The target is a DUF7716 domain-containing protein from Serratia.

Target sequence: MEEEIKMITLKLAEVLDNPEGIDWRHALYLPSNKETWNINVLALVMDPDDVDSDEPDADPEEVKKMGYMYVLTMQDVNSVVENIREQKNIISSEELYEALMFYYRNDAFIVV

Starting antibody Fv, numbered sequentially along each chain: VH: EVQLLESGPELVRLGASVKVSCKASGYTFRSLAMYWVKQSHGKSLEWIGYISTNNGDTSYNQKFKGKATLTVDKSSSTAFMHLNSLTSEDSAVYYCARFFGEPGSPRLVAYWGQGTSVTVSS VL: DIVMTQAAPSVPVTPGESVSISCRSSKSLQRRPGQTFLYWFLQRPGQSPQLLIYRASNRASGVPDRFSGSGSGTAFTLRISKVEAEDVGVYYCMQIRRTPYTFGGGTKLDVK

Computed backbone of the complex, before any changes:
């Protein structure tokens, strides 16, 4: 029997430092109040399709209970991190966060 | 510039196996997803699956589970698709593809291999 | 599985005219407002597919602004204004909302 890890909780900085180590079929969730977002915010990573609802935008009960919202797939997160790493050899955590937020807001990659 | 170069055309016998390669060059074999797509002659496209180039995790279209096996070799920047127990229905052009955010551009692009023609003969 | 339908297998057009190509999905492709997993590709004769539009409405890198995408939920349109001779080929929609990812049957653009 295959055992699945349902949800991972870690700082956003840790997600961005090694997104490759996270199941890319999962999604990134952050607190629903976007004003609380920063590199140190606690992030949730979970299968976005682990829902009992037929609604296409339904969220898993676990993230709803914590007041968290869907942000991006881990595929998108990895694409963002790869993109900024292709532009600079040394990338700070703050730069990773800025790249992620730019992509989230604009559906576009930051150009540095 | 990123390129995906697939292995050359294959003429293979019924019941045999074939391994198609897709070598990435340019900036990033380190991106996470390599998609594999089948196109039967003059027909629509079918998604076979994808593979994480970082850790080898796969997701398959159930239609191809048992038929196709996806692997990666990070040291050579190459993704592979193995097709077993070939039948005439497996004759098709097979593409590898990936999405990519090019440095210096805010917009997404997709890179596709040139396609590998697999012909299964009796 | 999400079925993608392109009802028109072929559309004739004269260079300089505008054309619209339709695609429907059997389920919503929206994960949340502003995030719809519908993609458009062009396959020119003898070539590999080329990404035109991602997330329903964003032009891919290098794609002329005469190409635009619209729609949400289950109904989508690719519009090509001022069609040029090199726009000949087969246009496919694709969903990446849920595995297995699926393509429409294609719409051939017959440019006179």
């Amino acid at each position: 029997m295959e055992e699945e890890i349902k949800m991972i909780t870690l700082k956003l900085a840790e997600v961005l430092d090694n997104p490759e180590g996270i199941d890319w079929r999962h999604a990134l969730y952050l607190p629903s109040n976007k004003e609380t977002w920063n590199i140190n915010v606690l992030a949730l990573v979970m299968d976005p399709d682990d829902v009992d609802s037929d609604e296409p935008d339904a969220d898993p009960e676990e993230v709803k209970k914590m007041g968290y919202m869907y942000v991006l797939t881990m595929q998108d997160v990895n694409s963002v991190v790869e993109n900024i790493r292709e532009q600079k050899n040394i990338i700070s955590s703050e730069e990773l966060y800025e790249a992620l937020m730019f992509y989230y807001r604009n559906d576009a990659f930051i150009v540095v | 510039e990123v390129q995906l170069l697939e292995s050359g055309p294959e003429l293979v016998r019924l019941g045999a196996s074939v391994k198609v390669s897709c070598k990435a060059s340019g900036y990033t074999f380190r991106s996470l997803a390599m998609y594999w797509v089948k196109q039967s002659h003059g027909k629509s496209l079918e998604w076979i699956g994808y593979i994480s180039t970082n850790n080898g995790d796969t997701s398959y279209n159930q239609k191809f589970k048992g038929k196709a096996t996806l692997t990666v070799d990070k040291s050579s920047s190459t993704a592979f698709m193995h097709l077993n127990s070939l039948t005439s229905e497996d004759s098709a052009v097979y593409y590898c593809a990936r999405f990519f955010g090019e440095p210096g551009s805010p917009r997404l692009v997709a890179y596709w291999g040139q396609g590998t023609s697999v012909t299964v003969s009796s | 599985d999400i079925v993608m339908t392109q009802a028109a297998p072929s559309v004739p057009v004269t260079p300089g005219e505008s054309v619209s190509i339709s695609c429907r999905s059997s389920k919503s492709l929206q994960r949340r407002p502003g995030q719809t997993f519908l993609y458009w590709f062009l396959q020119r004769p003898g070539q590999s597919p080329q990404l035109l539009i991602y997330r329903a409405s964003n032009r891919a890198s290098g794609v002329p602004d005469r190409f635009s995408g619209s729609g949400s939920g289950t109904a989508f349109t690719l519009r090509i204004s001022k069609v040029e001779a090199e726009d000949v080929g087969v246009y496919y929609c694709m969903q990446i909302r849920r595995t297995p990812y699926t393509f429409g049957g294609g719409t051939k653009l017959d440019v006179k």

All structures and binding outcomes described here are computed rather than measured.

## Design 1: light-chain 97

Light-chain Arg97 to Asp reverses the charge of a CDR-L3 residue that forms a salt bridge with target Asp49 and a hydrogen bond to the backbone of target Pro56. According to the prediction, this variant binds worse than the starting design. Asp97 makes no lasting contact, and light-chain Asn58 loses its hydrogen bond to target Asp107. The new carboxylate is probably repelled by Asp49, and Arg97 stays.

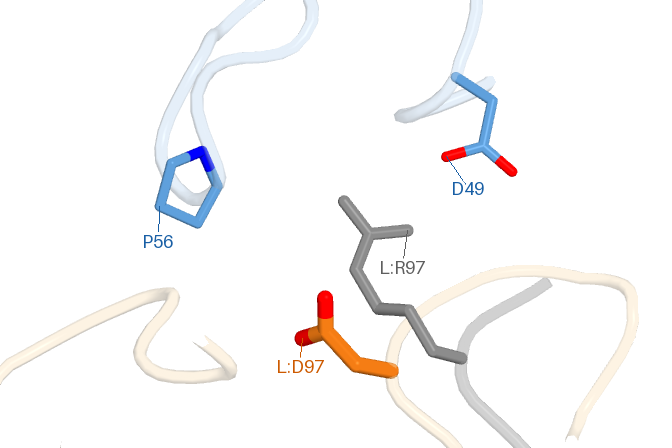
Light-chain Arg97 (gray) to Asp (orange), with target Asp49 and Pro56 (blue). Only one of the repeated predictions is pictured each time, with dashes for its possible hydrogen bonds; the discussion ignores those that don't recur across predictions.

## Design 2: heavy-chain 32 and 103

Heavy-chain Leu32 to Ile and Pro103 to Arg replace residues lying against target Asn78 and Glu86, respectively. In the model, the pair seems highly unfavorable to binding compared with the starting design, and it is dropped. Ile32 still meets Asn78, while Arg103 touches target Gln87 and bonds to both the carboxylate and the backbone of Glu86. These contacts do not explain the loss, though CDR-H3 may depend on proline's rigidity.

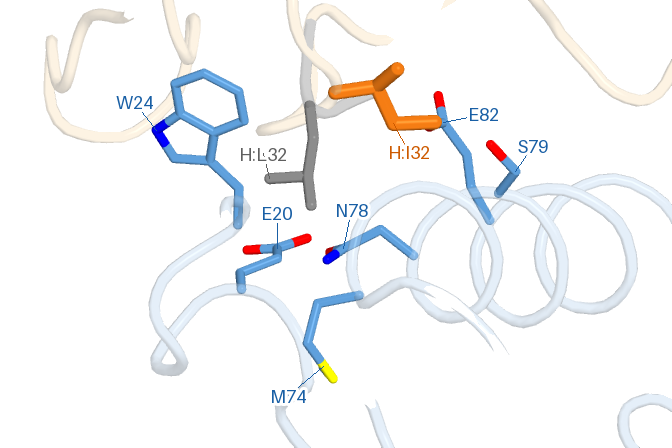
Heavy-chain Leu32 to Ile, with target residues including Asn78, Ser79 and Glu82.

## Design 3: light-chain 96

Light-chain Ile96 to Met alters a CDR-L3 residue with no regular target contact. Following this substitution, the complex is predicted to be more stable, making this the best design so far. Met96 also stays off the target, but heavy-chain Arg30 gains a salt bridge with target Glu20, and the heavy-chain Thr58 backbone bonds to target Arg25. The benefit is presumably indirect, perhaps through packing within the antibody.

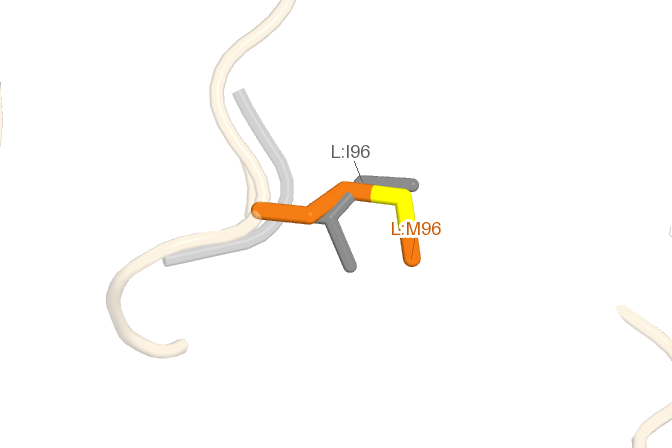
Light-chain Ile96 to Met, with no target residue near enough to show.

## Design 4: heavy-chain 52 and light-chain 31

Heavy-chain Ser52 to Ile accompanies light-chain Arg31 to Val. Ser52 touches target Trp24, while Arg31 pairs with target Asp49, bonds to the target's Ala58 backbone and rests on its Tyr70. Predicted recognition is poorer than in the best design so far, so neither is kept. The Trp24 and Tyr70 contacts survive, but Val31 cannot make arginine's polar bonds, and the heavy-chain Arg30 salt bridge also disappears. Either substitution could be responsible.

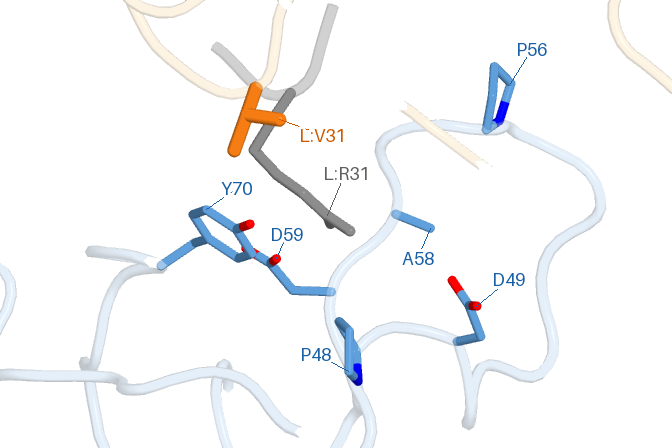
Light-chain Arg31 to Val, with target residues including Asp49, Ala58 and Tyr70.

## Design 5: light-chain 55

Light-chain Arg55 to Trp replaces a CDR-L2 residue that forms salt bridges with target Asp76 and Asp107. This is computed to be a strongly affinity-reducing substitution, and it is discarded. The model cannot place the binder reliably, so the new contacts are unknown. A bulky, neutral ring is probably a poor match for two carboxylates.

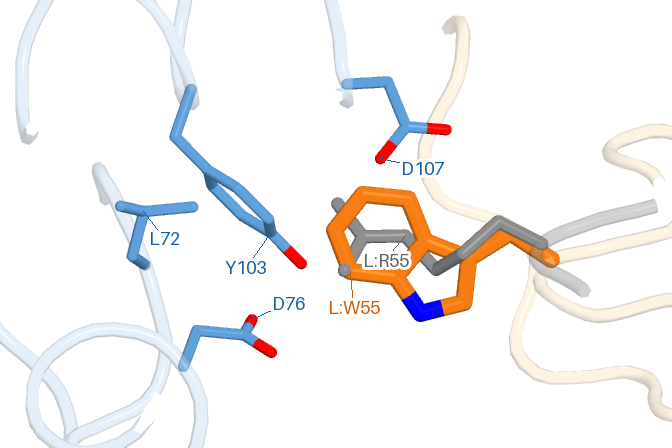
Light-chain Arg55 to Trp, with target Leu72, Asp76, Tyr103 and Asp107.

## Design 6: heavy-chain 52 and 103

Heavy-chain Ser52 to Asp and Pro103 to Arg change residues touching target Trp24 and Glu86, respectively. Predicted binding goes down sharply, and the best design so far stands. Asp52 remains against Trp24, and Arg103 hydrogen-bonds to the Glu86 backbone. The large loss shared with Design 2 points toward Arg103, although neither design tests it alone.

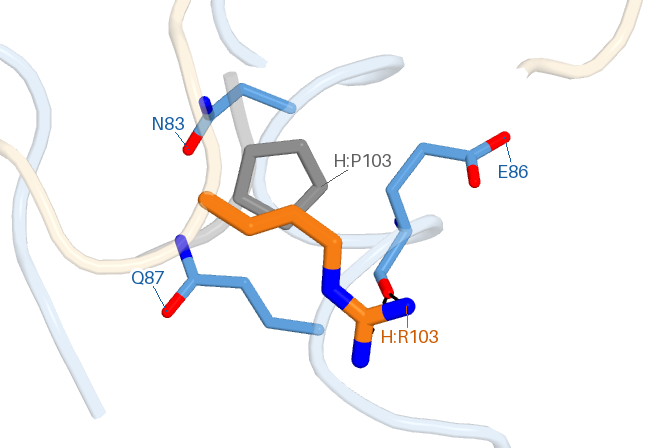
Heavy-chain Pro103 to Arg, with target Asn83, Glu86 and Gln87.

## Design 7: light-chain 58

Light-chain Asn58 to Lys replaces an amide that hydrogen-bonds to target Asp107. According to the prediction, the variant binds worse than the best design so far, so Asn58 stays. Lys58 lies against Asp107 without forming a salt bridge and bonds instead to the backbone of target Asn106. Despite its complementary charge, lysine may be too long to reproduce the amide's geometry.

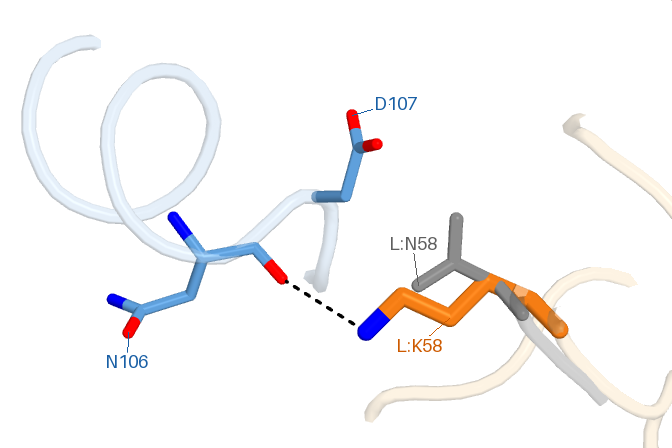
Light-chain Asn58 to Lys, with target Asn106 and Asp107.

## Design 8: heavy-chain 50 and 105

Heavy-chain Tyr50 to Thr comes with heavy-chain Ser105 to His. Tyr50 rests on target Trp24 and Arg25, whereas Ser105 only grazes target Phe109 and Val111. The pair seems favorable to predicted binding, and both join the best design so far.

His105 remains peripheral. Thr50 keeps the Trp24 contact, and heavy-chain Asp57 and Ser59 now reach that residue too, although two hydrogen bonds elsewhere are lost. A smaller side chain may let CDR-H2 close around the indole ring, but the two substitutions' effects cannot be separated.

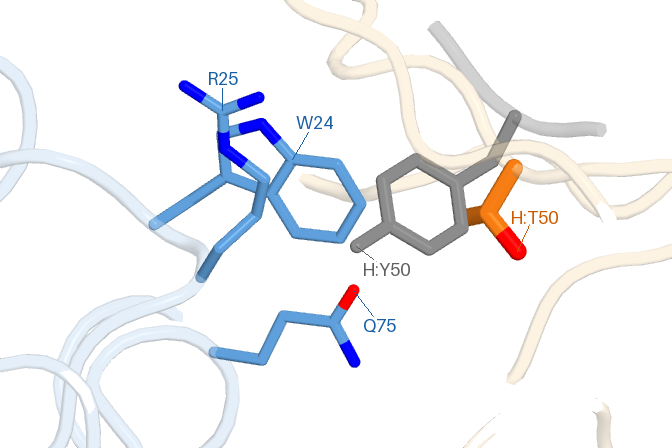
Heavy-chain Tyr50 to Thr, with target Trp24, Arg25 and Gln75.

## Design 9: light-chain 30 and 31

Light-chain Gln30 to Leu and Arg31 to Tyr alter CDR-L1. Gln30 brushes target Pro56, and Arg31, in the current model, pairs with target Asp59 and lies on target Tyr70. Following these substitutions, the modelled complex is less stable, and both are dropped. Leu30 skims target Asp57, while Tyr31 touches Asp57 and hydrogen-bonds to Asp59 and the Tyr70 backbone. These contacts may not compensate for removing a positive charge beside an acidic loop.

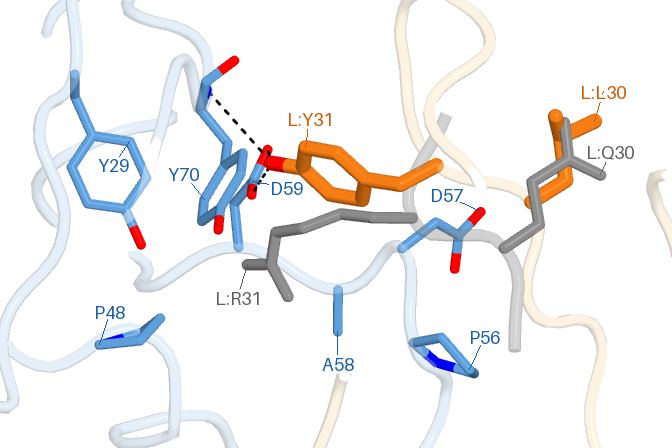
Light-chain Gln30 to Leu and Arg31 to Tyr, with target residues including Pro56, Asp57, Asp59 and Tyr70.

## Design 10: heavy-chain 30 and 33

Heavy-chain Arg30 to Gly and Ala33 to Val alter CDR-H1, where Arg30 forms a salt bridge with target Glu20 and Ala33 touches target Trp24. Predicted recognition is better, and both enter the best design so far. Gly30 gives up the salt bridge, Val33 stays against Trp24, and heavy-chain Asp57 loses its contact with that residue. Valine may fit the indole more snugly, or glycine may relax the loop; the contacts do not settle which.

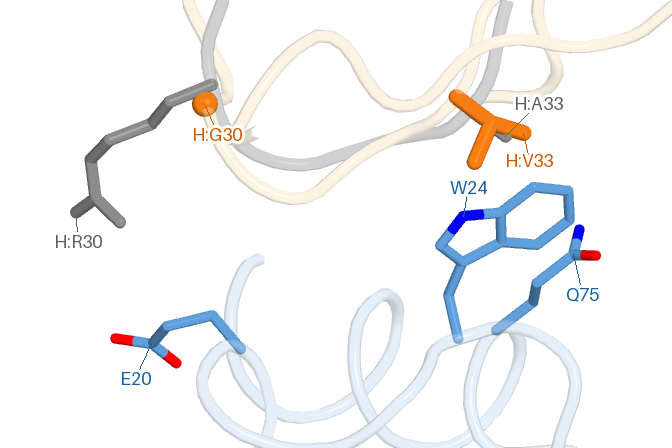
Heavy-chain Arg30 to Gly and Ala33 to Val, with target Glu20, Trp24 and Gln75.

## Design 11: heavy-chain 35 and light-chain 31

Heavy-chain Tyr35 to Ser is combined with light-chain Arg31 to Phe. Tyr35 hydrogen-bonds to target Gln75, and Arg31 here pairs with target Asp49 and touches target Tyr70. The combination is predicted to reduce affinity greatly and is discarded. Ser35, probably too short to reach Gln75, has no consistent contact. Phe31 meets target Pro48 and Tyr70 but offers no charge. Both lost polar interactions may contribute.

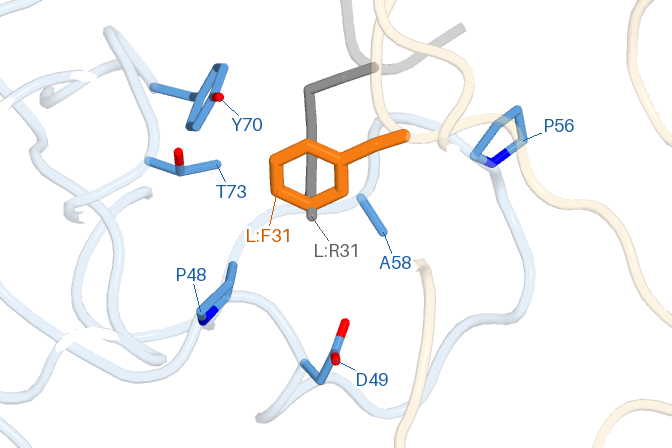
Light-chain Arg31 to Phe, with target residues including Pro48, Asp49 and Tyr70.

## Design 12: heavy-chain 106 and light-chain 97

Heavy-chain Pro106 to Tyr accompanies light-chain Arg97 to Met. Pro106 touches target Val111 and shares a backbone-to-backbone hydrogen bond with target Phe109, while Arg97 bonds to target Asp49 and Pro56. Predicted binding roughly stays put, and neither is adopted.

Tyr106 preserves both contacts and adds target Phe102, plausibly because the main-chain bond needs no particular side chain. Met97 lies against target Pro56 and Asp57. The added packing may offset the Asp49 salt bridges lost by light-chain residues 97 and 31.

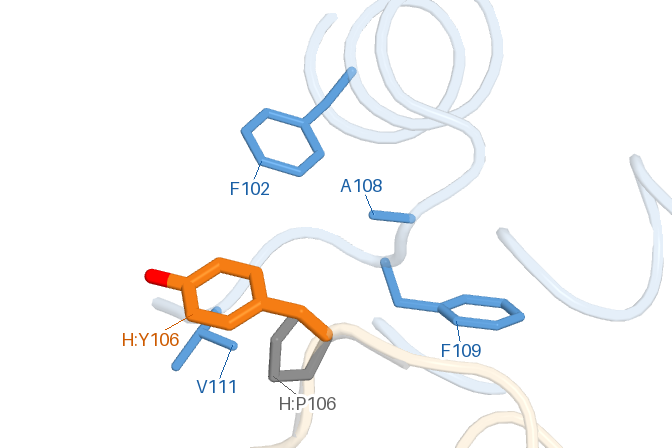
Heavy-chain Pro106 to Tyr, with target Phe102, Ala108, Phe109 and Val111.

## Design 13: light-chain 55

Light-chain Arg55 to Lys changes the salt-bridge partner of target Asp76 and Asp107. According to the prediction, the variant binds about as well as the best design so far, which keeps Arg55. Lys55 retains both bridges and adds a hydrogen bond to target Tyr103. Set beside the tryptophan result, this suggests that positive charge matters more here than arginine's exact shape.

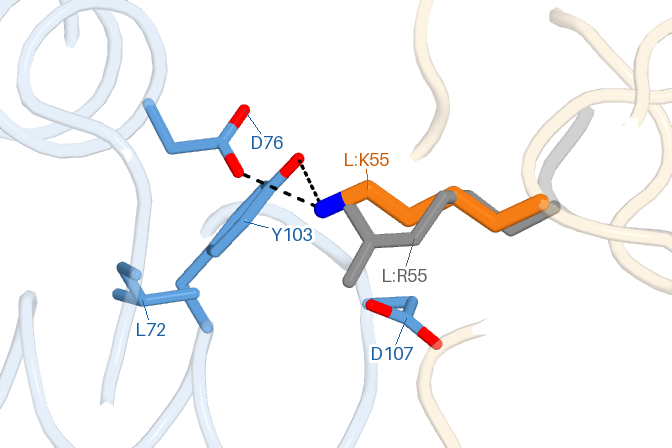
Light-chain Arg55 to Lys, with target Leu72, Asp76, Tyr103 and Asp107.

## Design 14: heavy-chain 29 and light-chain 97

Heavy-chain Phe29 to His is paired with light-chain Arg97 to Leu. Phe29 lies against target Glu82 and Glu86, and Arg97 bonds to target Asp49 and Pro56. The pair seems largely inconsequential for predicted binding and is not carried forward. His29 hydrogen-bonds to Glu86, and Leu97 rests on Pro56. Unless the partner substitutions mask a cost, light-chain position 97 appears to accept neutral side chains more readily than aspartate.

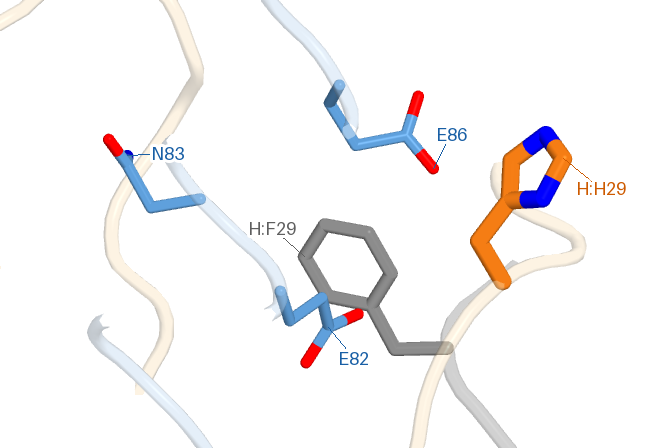
Heavy-chain Phe29 to His, with target Glu82, Asn83 and Glu86.

## Design 15: heavy-chain 33 and 103

Heavy-chain Val33 to Met and Pro103 to Tyr enlarge residues touching target Trp24 and Glu86, respectively. Following these substitutions, the modelled complex is far less stable, and neither is kept. Met33 additionally reaches target Gln75 and the new tyrosine reaches target Glu82, but the heavy-chain Gly101 backbone loses its bond to target Asn83. This fits a role for proline in shaping CDR-H3, although Met33 may also contribute.

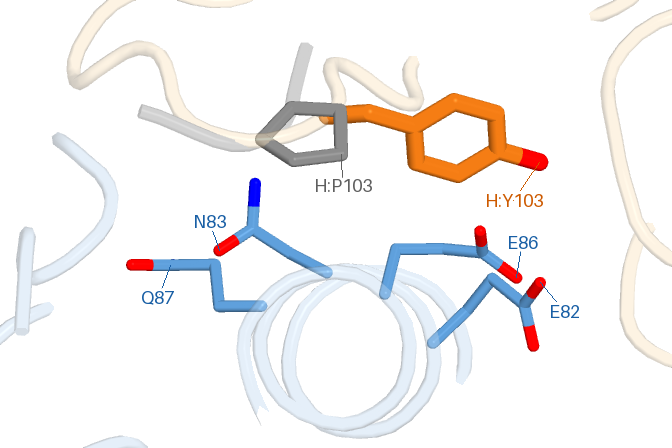
Heavy-chain Pro103 to Tyr, with target Glu82, Asn83, Glu86 and Gln87.

## Design 16: heavy-chain 50 and 101

Heavy-chain Thr50 to Tyr restores the original residue beside target Trp24, while heavy-chain Gly101 to Met adds a side chain where the backbone bonds to target Asn83. The combination is computed to be strongly affinity-reducing and is discarded. No dependable binding arrangement emerges. Since earlier complexes accommodate Tyr50, the likelier cause is Met101 crowding or distorting CDR-H3.

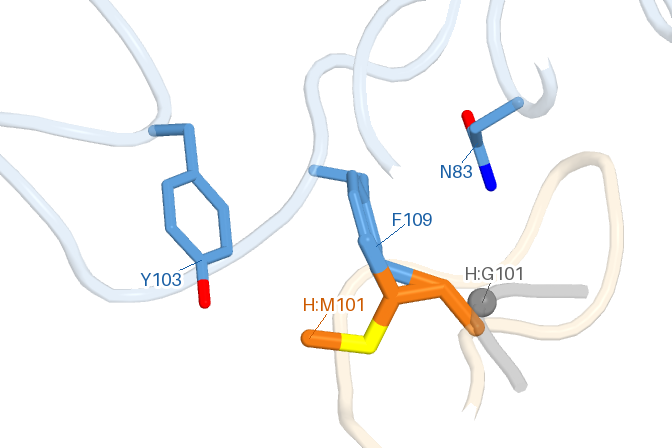
Heavy-chain Gly101 to Met, with target Asn83, Tyr103 and Phe109.

## The resulting antibody

Design 10 is the best overall, with a confidently modelled interface and far better predicted binding than the start. It carries light-chain Ile96 to Met and heavy-chain Arg30 to Gly, Ala33 to Val, Tyr50 to Thr and Ser105 to His.

Final sequence: VH: EVQLLESGPELVRLGASVKVSCKASGYTFGSLVMYWVKQSHGKSLEWIGTISTNNGDTSYNQKFKGKATLTVDKSSSTAFMHLNSLTSEDSAVYYCARFFGEPGHPRLVAYWGQGTSVTVSS VL: DIVMTQAAPSVPVTPGESVSISCRSSKSLQRRPGQTFLYWFLQRPGQSPQLLIYRASNRASGVPDRFSGSGSGTAFTLRISKVEAEDVGVYYCMQMRRTPYTFGGGTKLDVK

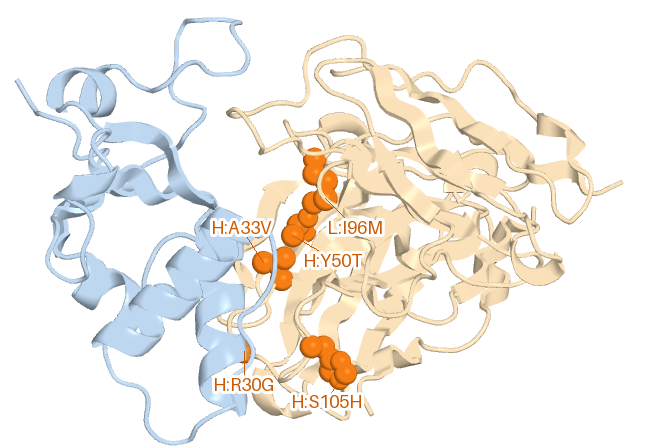
The final complex, with the target pale blue, the binder pale orange and the substituted side chains as orange spheres.

## What this target wants

On the light chain, the predictions favor positive charge facing the target's aspartates: Arg or Lys at position 55 for Asp76 and Asp107, and probably Arg at 31 near Asp49 and Asp59. Light-chain Arg98 also pairs with Asp49 but is untested. Light-chain position 58 prefers Asn to Lys, and Met at 96 helps without touching the target.

On the heavy chain, they favor compact residues around target Trp24 (Val33, Thr50 and Ser52), Tyr35 reaching target Gln75, and Gly101 and Pro103 against the target helix bearing Asn83 and Glu86. These preferences all come from paired substitutions and are less certain individually. Heavy-chain position 106 holds target Phe109 through its backbone and appears to accept either Pro or Tyr.

The predictions argue against Asp at light-chain 97, Trp at light-chain 55, uncharged replacements at light-chain 31, and large side chains at heavy-chain 101 or 103, even where a replacement adds contacts.